Side-chain changes in a minibinder against an Anaeramoeba flamelloides cofilin homolog

Target, a cofilin/actin-depolymerizing factor homolog-related protein, or possibly one domain of it: MTGILPTNECIEQFHEFKFSKEDRFIIYKMDEKLTQIEVEKRGTKKESFEEFYNQLPRDDCRYICYHYDFDVNGQQRSKLIFIGWIPSTSKLKNKMIYATTLLSFKNKLRGIGISLQINSPKDLNEERILERIMSKVRK

Starting binder, 67 residues: DDADIRFMKRVKRTMSPRAAKRLLMRIFREENNVPPDASPPEDDEDDESNGEVENAVNLLLDIIKDL

Backbone model:
């Protein structure tokens, strides 16, 4: 089962995004024929988590990289997280292809510390993200 | 891609959920260069990669139910 490949722009824009102090997220999608992964849009740190969340389709899949800011013992920290957004209400072929491509695509994006696979929209929230981060920090 | 769907339909038709999970875990480990789960879990990156493979396989098993 061979994963779908990203365009060069996906990797180039990820590199810019990874080191950006101004960007909050980058959203990726596959083209309609499911032949490649493309950059859909980027968002800045002026956008809240709620504003980001409300942009996600309820009946379609995406991959996201997100700069998540949080506090540990009074110290501000940031983690680069990867989100596989694969709602159960998406088309069957799309869910399958996004699920099989998720790990191979994430592995091309160096520096991601935490990843999440989301199949129900309600499971993507800041409490879940923070729990995953704190679990990894304590290790 | 059509071959992957036919493969998954065959898996649903011919295998128990437990056997299907073992097969998909092996395939995804091989495709992503993740070592077999033959030793106790470690605190390093290999342990996290196995967890990520398992999450993807569990999603596929849920998708199979809809086929």
């Amino acid at each position: 089962m061979t994963g779908i490949l990203p365009t060069n722009e996906c990797i180039e824009q990820f590199h810019e995004f990874k080191f950006s102090k101004e960007d909050r997220f980058i959203i990726y999608k596959m083209d309609e024929k499911l032949t490649q992964i493309e950059v859909e849009k980027r968002g800045t740190k002026k956008e809240s988590f709620e504003e980001f969340y409300n942009q996600l389709p309820r009946d379609d899949c995406r991959y996201i990289c997100y700069h998540y800011d949080f506090d540990v013992n009074g110290q501000q920290r940031s983690k680069l997280i990867f989100i596989g957004w694969i709602p159960s209400t998406s088309k069957l072929k799309n869910k399958m292809i996004y699920a099989t491509t998720l790990l191979s695509f994430k592995n091309k994006l160096r520096g991601i510390g935490i990843s999440l696979q989301i199949n129900s929209p309600k499971d993507l929230n800041e409490e879940r993200i923070l729990e995953r981060i704190m679990s990894k920090v304590r290790k | 891609d059509d071959a992957d769907i036919r493969f998954m339909k065959r898996v649903k038709r011919t295998m128990s959920p437990r056997a299907a999970k073992r097969l998909l875990m092996r395939i995804f480990r091989e495709e992503n260069n993740v070592p077999p789960d033959a030793s106790p879990p470690e605190d390093d990156e290999d342990d996290e990669s196995n967890g990520e493979v398992e999450n993807a396989v569990n999603l596929l098993l849920d998708i199979i139910k809809d086929l």

The site centred on a helical stretch of the target, where Leu92, Met96, Ile97, Ala99, Thr100 and Leu103 lay among Lys93, Lys95 and Lys106. It also took in the target's Met1, a loop bearing Arg110 and a strand bearing Ser115 and Gln117.

All structures and outcomes here were computed, so better and worse refer to predictions and not to measured affinities. Each step mutated the parent sequence, meaning the best binder so far. The three-helix starting binder could not be placed reliably on the target.

Step 1. The combination p.Asp2Glu + p.Ile63Val + p.Leu67Tyr was predicted to bind worse. It lengthened an acid in helix 1, shortened a hydrophobic side chain in helix 3 and made the last residue aromatic. Neither binder had a dependable pose, so contacts could not explain the result, and the mutations were dropped.

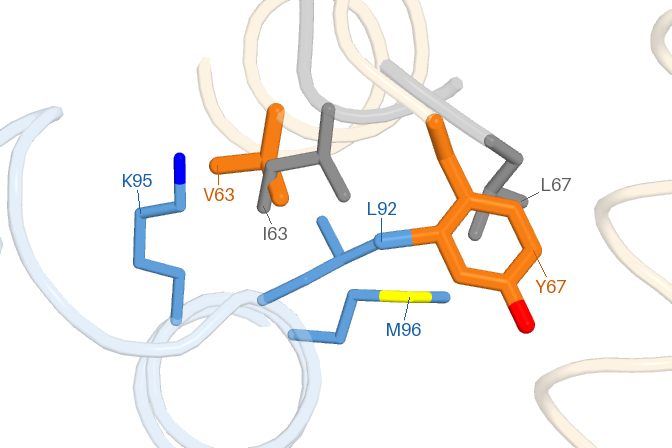
Binder p.Ile63Val + p.Leu67Tyr beside target Leu92, Lys95 and Met96, with old side chains gray, new ones orange and target residues blue. Here and below, any dashes link polar atoms that lie close in one sampled model; a bond that most other predictions lack is treated as absent in the text.

Step 2. With p.Asn32Leu + p.Asp66Met, computed binding went down. Polar residues in helices 2 and 3 became hydrophobic, but the binder's placement remained too uncertain to suggest a cause. The parent sequence stood.

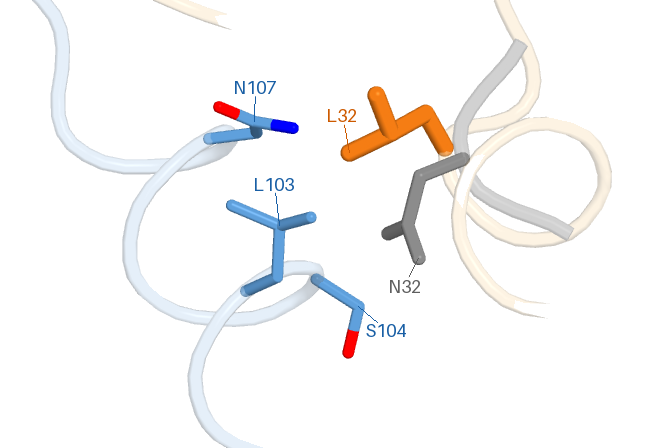
Binder p.Asn32Leu beside target Leu103, Ser104 and Asn107.

Step 3. The mutation p.Asp43Trp left predicted binding about the same. A large aromatic ring in place of a loop acid still gave no settled pose, and it was not kept.

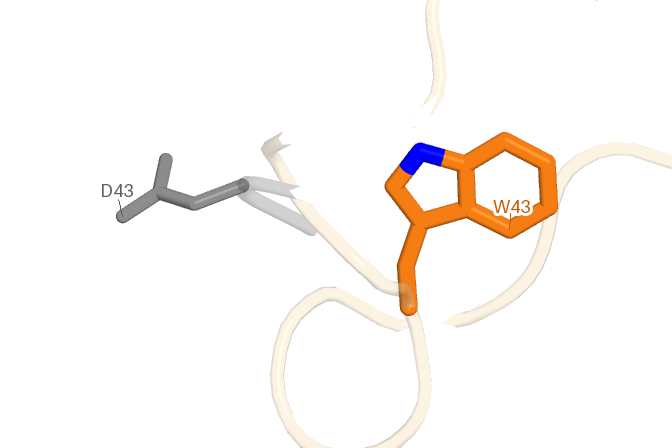
Binder p.Asp43Trp, with the old binder laid onto the new pose and no target residue near enough to draw.

Step 4. With p.Glu48Val, predicted binding was improved. The binder now took a defined position, with its loop residue Val48 against target Leu103 and Asn107. A small nonpolar side chain probably suited the leucine better than a carboxylate, which is costly to withdraw from water. Val48 entered the parent sequence.

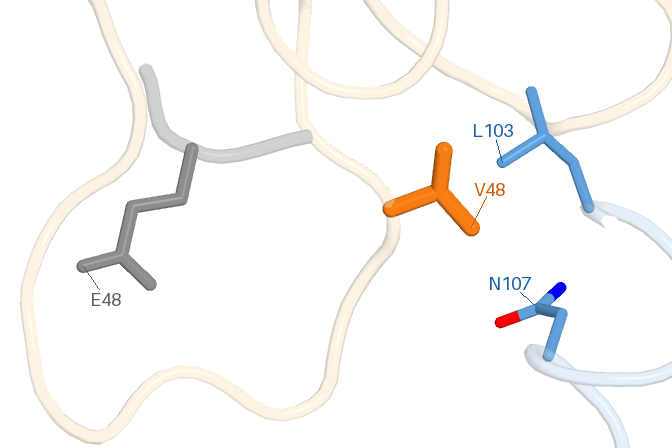
Binder p.Glu48Val beside target Leu103 and Asn107, with the old binder laid onto the new pose.

Step 5. The mutation p.Asp66Glu was predicted to bind better and was kept. In binder helix 3, Asp66 had only grazed target Leu92 and Lys95, whereas Glu66 rested on the leucine and formed a salt bridge with the lysine. The charge was the same, so the reach of one extra methylene was the likely benefit.

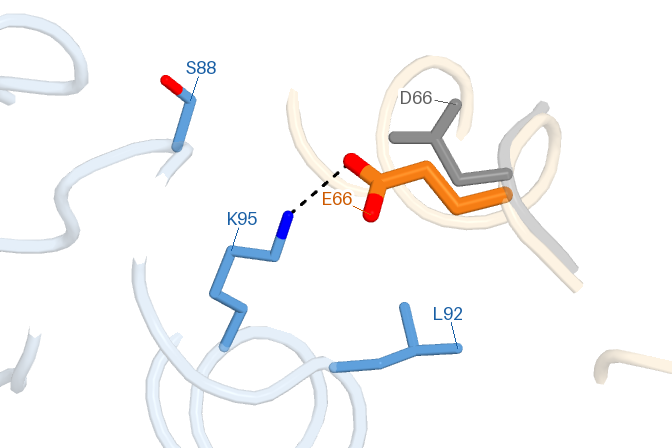
Binder p.Asp66Glu beside target Ser88, Leu92 and Lys95.

Step 6. After p.Ile5His, predicted binding was reduced. Ile5 in binder helix 1 had leaned on target Lys93, while histidine found no lasting contact. Lysine has a long hydrocarbon stem, which plausibly favored a nonpolar neighbor over a polar ring. The mutation was discarded.

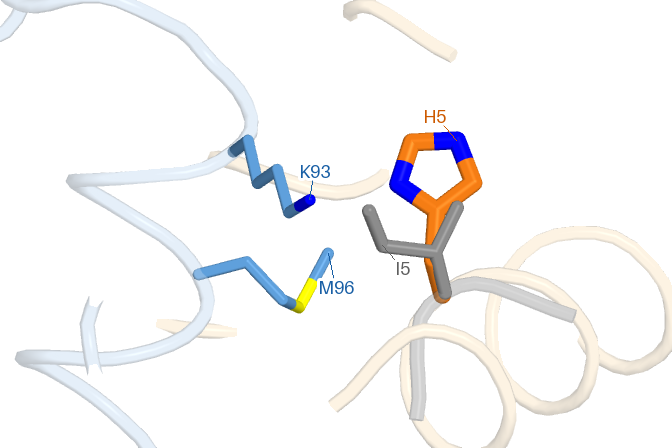
Binder p.Ile5His beside target Lys93 and Met96.

Step 7. The p.Asp1Phe variant was predicted to bind worse and was set aside. Binder Asp1 had scarcely reached target Lys93 and Ile97, and phenylalanine lay against both as well as target Leu34. The contacts did not explain the decline, a reminder that touching more of the target need not help.

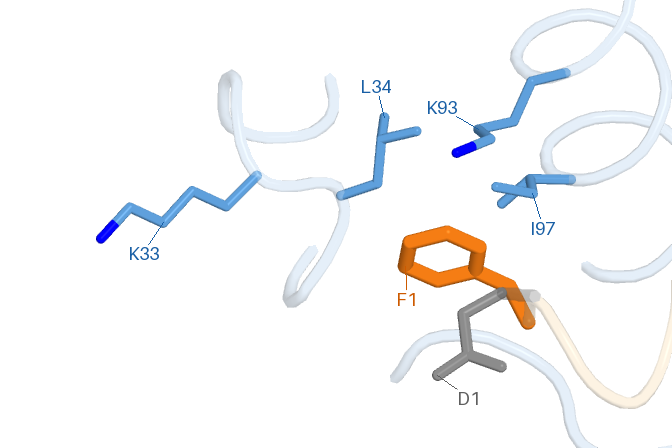
Binder p.Asp1Phe beside target Lys33, Leu34, Lys93 and Ile97.

Step 8. With p.Asp46Glu + p.Glu66His, computed binding went down sharply. Binder Asp46 had lain against target Arg110 and made backbone-involving hydrogen bonds with it and Gly111; Glu46 merely brushed the arginine. Binder His66 lost target Leu92 and the Lys95 salt bridge. Binder Leu59 and Ile63 also parted from target Ile86 and Met96, respectively. Either mutation could have been responsible, and neither was kept.

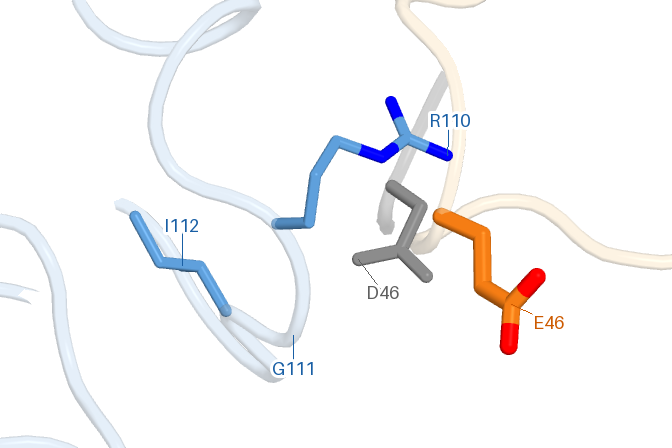
Binder p.Asp46Glu beside target Arg110, Gly111 and Ile112.

Step 9. The mutation p.Met8Val greatly reduced predicted binding. Both side chains touched target Met1 and Met96 from binder helix 1. The losses came in helix 3: binder Glu52 and Leu59 stopped packing against target Lys106 and Ile86, and binder Asn55 lost its backbone hydrogen bond to target Gln117. The short, branched valine may have altered how the helices sat. Met8 stayed.

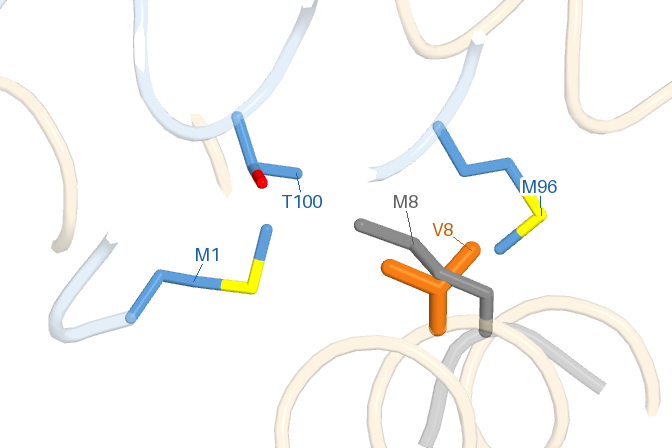
Binder p.Met8Val beside target Met1, Met96 and Thr100.

Step 10. With p.Pro41Asp + p.Ala56Asn, computed binding went up, and both were carried forward. Binder position 41 had no stable contact before or after. Binder Asn56 kept alanine's contact with target Leu103 and added hydrogen bonds to target Gln117 and the Ala99 backbone. Nearby, the backbone of binder Glu52 replaced that of Asn55 in bonding to Gln117, while binder Val53 and Leu59 each lost a contact. The new amide, able to donate and accept hydrogen bonds, was the likelier contributor, but it was not tested alone.

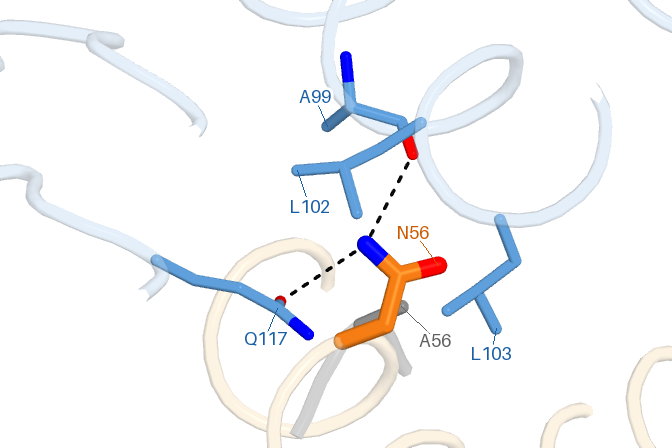
Binder p.Ala56Asn beside target Ala99, Leu102, Leu103 and Gln117.

Step 11. After p.Asp44Ala, predicted binding was essentially unchanged. Neither loop residue held the target steadily, and binder Glu45 lost its salt bridge to target Lys79 and its contact with target Gly113 at no evident cost. The parent sequence was retained.

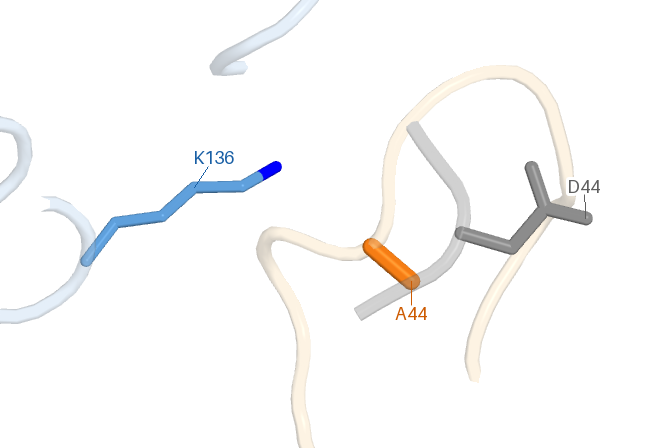
Binder p.Asp44Ala beside target Lys136, with the old binder laid onto the new pose.

Step 12. The pair p.Glu52Gln + p.Ile63Phe was predicted to bind far worse, and no reliable pose remained. Binder Glu52 had formed a salt bridge with target Lys106 and a hydrogen bond to target Ser115, while binder Ile63 had rested on target Lys95 and Met96. Lost charge, added bulk or both may have unseated helix 3. Both mutations were rejected.

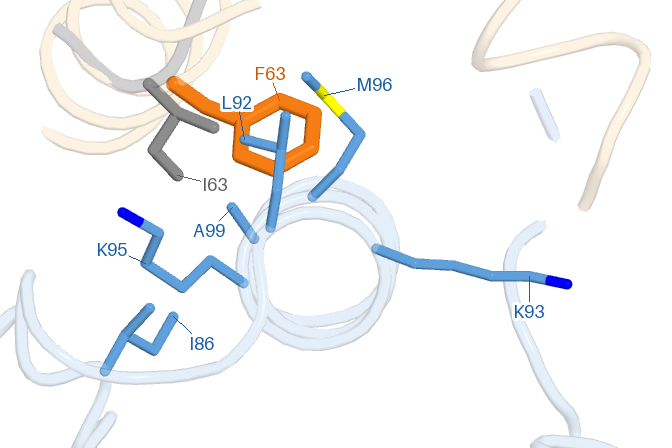
Binder p.Ile63Phe, laid onto the earlier design's pose, near target Leu92, Lys95, Met96 and Ala99.

Step 13. With p.Asp4Leu + p.Asp44Ala, predicted binding was improved, and both joined the parent sequence. In binder helix 1, Asp4 had touched only target Met1; Leu4 also covered target Met96, Ile97 and Thr100, although binder Met8 let go of Met1. Binder Ala44 again made no steady contact and had been neutral alone, so the gain probably came from leucine matching this largely nonpolar patch.

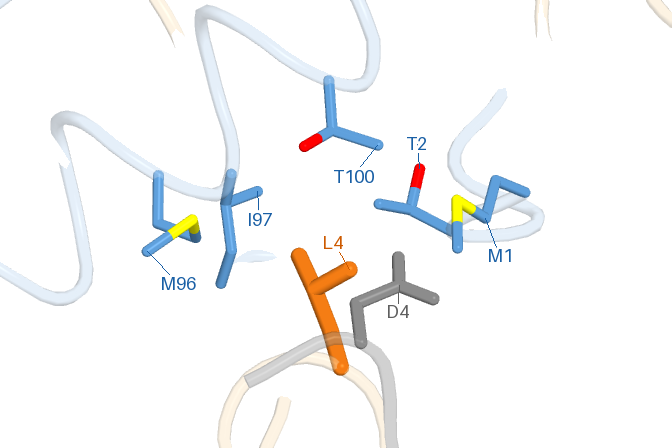
Binder p.Asp4Leu beside target Met1, Thr2, Met96, Ile97 and Thr100.

Step 14. After p.Phe28Ser + p.Asn55Leu, computed binding fell steeply and the pose became uncertain. Phe28 in binder helix 2 had lain across target Met1 and Thr100, whereas binder Asn55 had hardly met target Gln117. Loss of the aromatic surface seemed the likelier cause, though the two were not separated. Neither was kept.

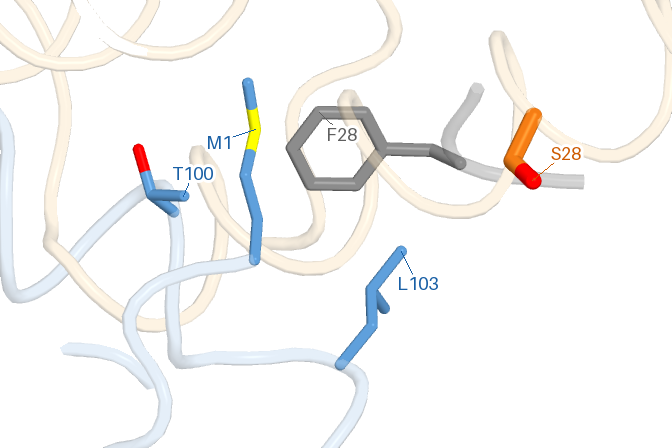
Binder p.Phe28Ser, laid onto the earlier design's pose, near target Met1, Thr100 and Leu103.

Step 15. The charge reversal p.Glu42Arg made no clear difference to predicted binding and was not adopted. The binder loop gave up a salt bridge with target Arg132 and a backbone hydrogen bond to target Lys136, which suggested that these contributed little.

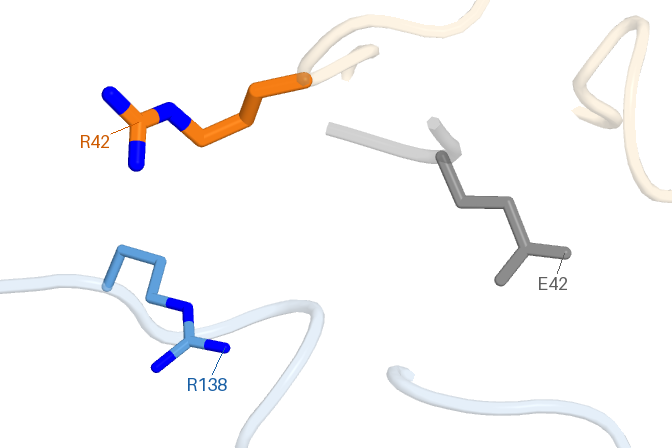
Binder p.Glu42Arg beside target Arg138, with the old binder laid onto the new pose.

Step 16. The combination p.Ile5Met + p.Asp47Gly + p.Leu60Val was predicted to bind better and was kept. Binder Met5 held on to target Lys93 and also reached Leu92 and Met96. Binder Gly47 traded a salt bridge with target Arg110 for a backbone hydrogen bond to target Lys106, and binder Val60 touched target Thr100 as well as Ala99. Elsewhere, binder Asn32 gained a hydrogen bond to the target Ser104 backbone, while binder Asp46, Glu52 and Leu67 each lost a contact. Broader nonpolar packing or a more flexible loop may have helped, but no single mutation could be credited.

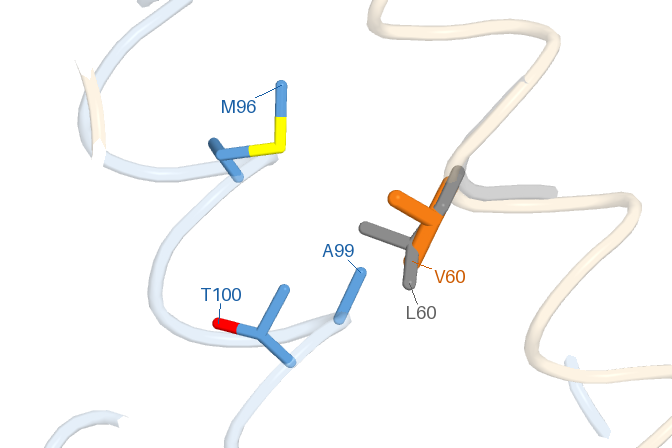
Binder p.Leu60Val beside target Met96, Ala99 and Thr100.

Step 16 gave the best design, which had a confidently modelled interface and was predicted to bind far better than the start: DDALMRFMKRVKRTMSPRAAKRLLMRIFREENNVPPDASPDEDAEDGVSNGEVENNVNLVLDIIKEL

It carried p.Asp4Leu + p.Ile5Met + p.Pro41Asp + p.Asp44Ala + p.Asp47Gly + p.Glu48Val + p.Ala56Asn + p.Leu60Val + p.Asp66Glu.

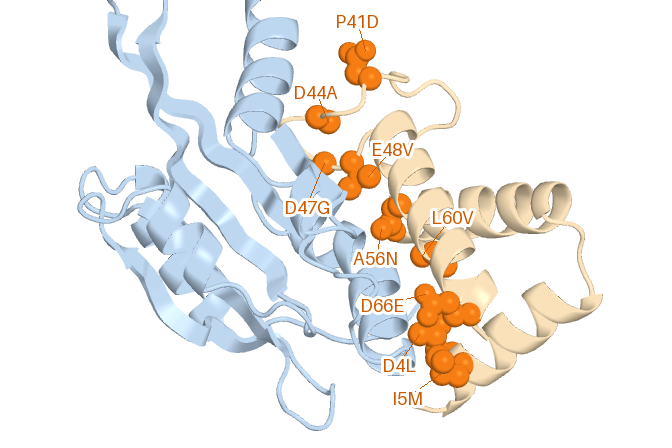
The whole final complex, with the target pale blue, the binder pale orange and side chains that differ from the start as orange spheres.

The predictions favored nonpolar cover for the target's helical face and Met1. Binder Leu4, Met5 and Met8 gathered around target Met96, while binder Phe28 and the small Val48 met target Leu103. Binder Val60 and Ile63 extended this surface. Polar side chains were favored where they reached a partner: binder Glu66 at target Lys95 and, on evidence from paired mutations only, binder Asn56 at target Gln117 and binder Glu52 at target Lys106.

The predictions disfavored phenylalanine at binder position 1, histidine at 5 and especially valine at 8, along with the pairs that replaced Asp46 and Glu66, Glu52 and Ile63, or Phe28 and Asn55. The binder's loop acids at 42 and 44 appeared dispensable.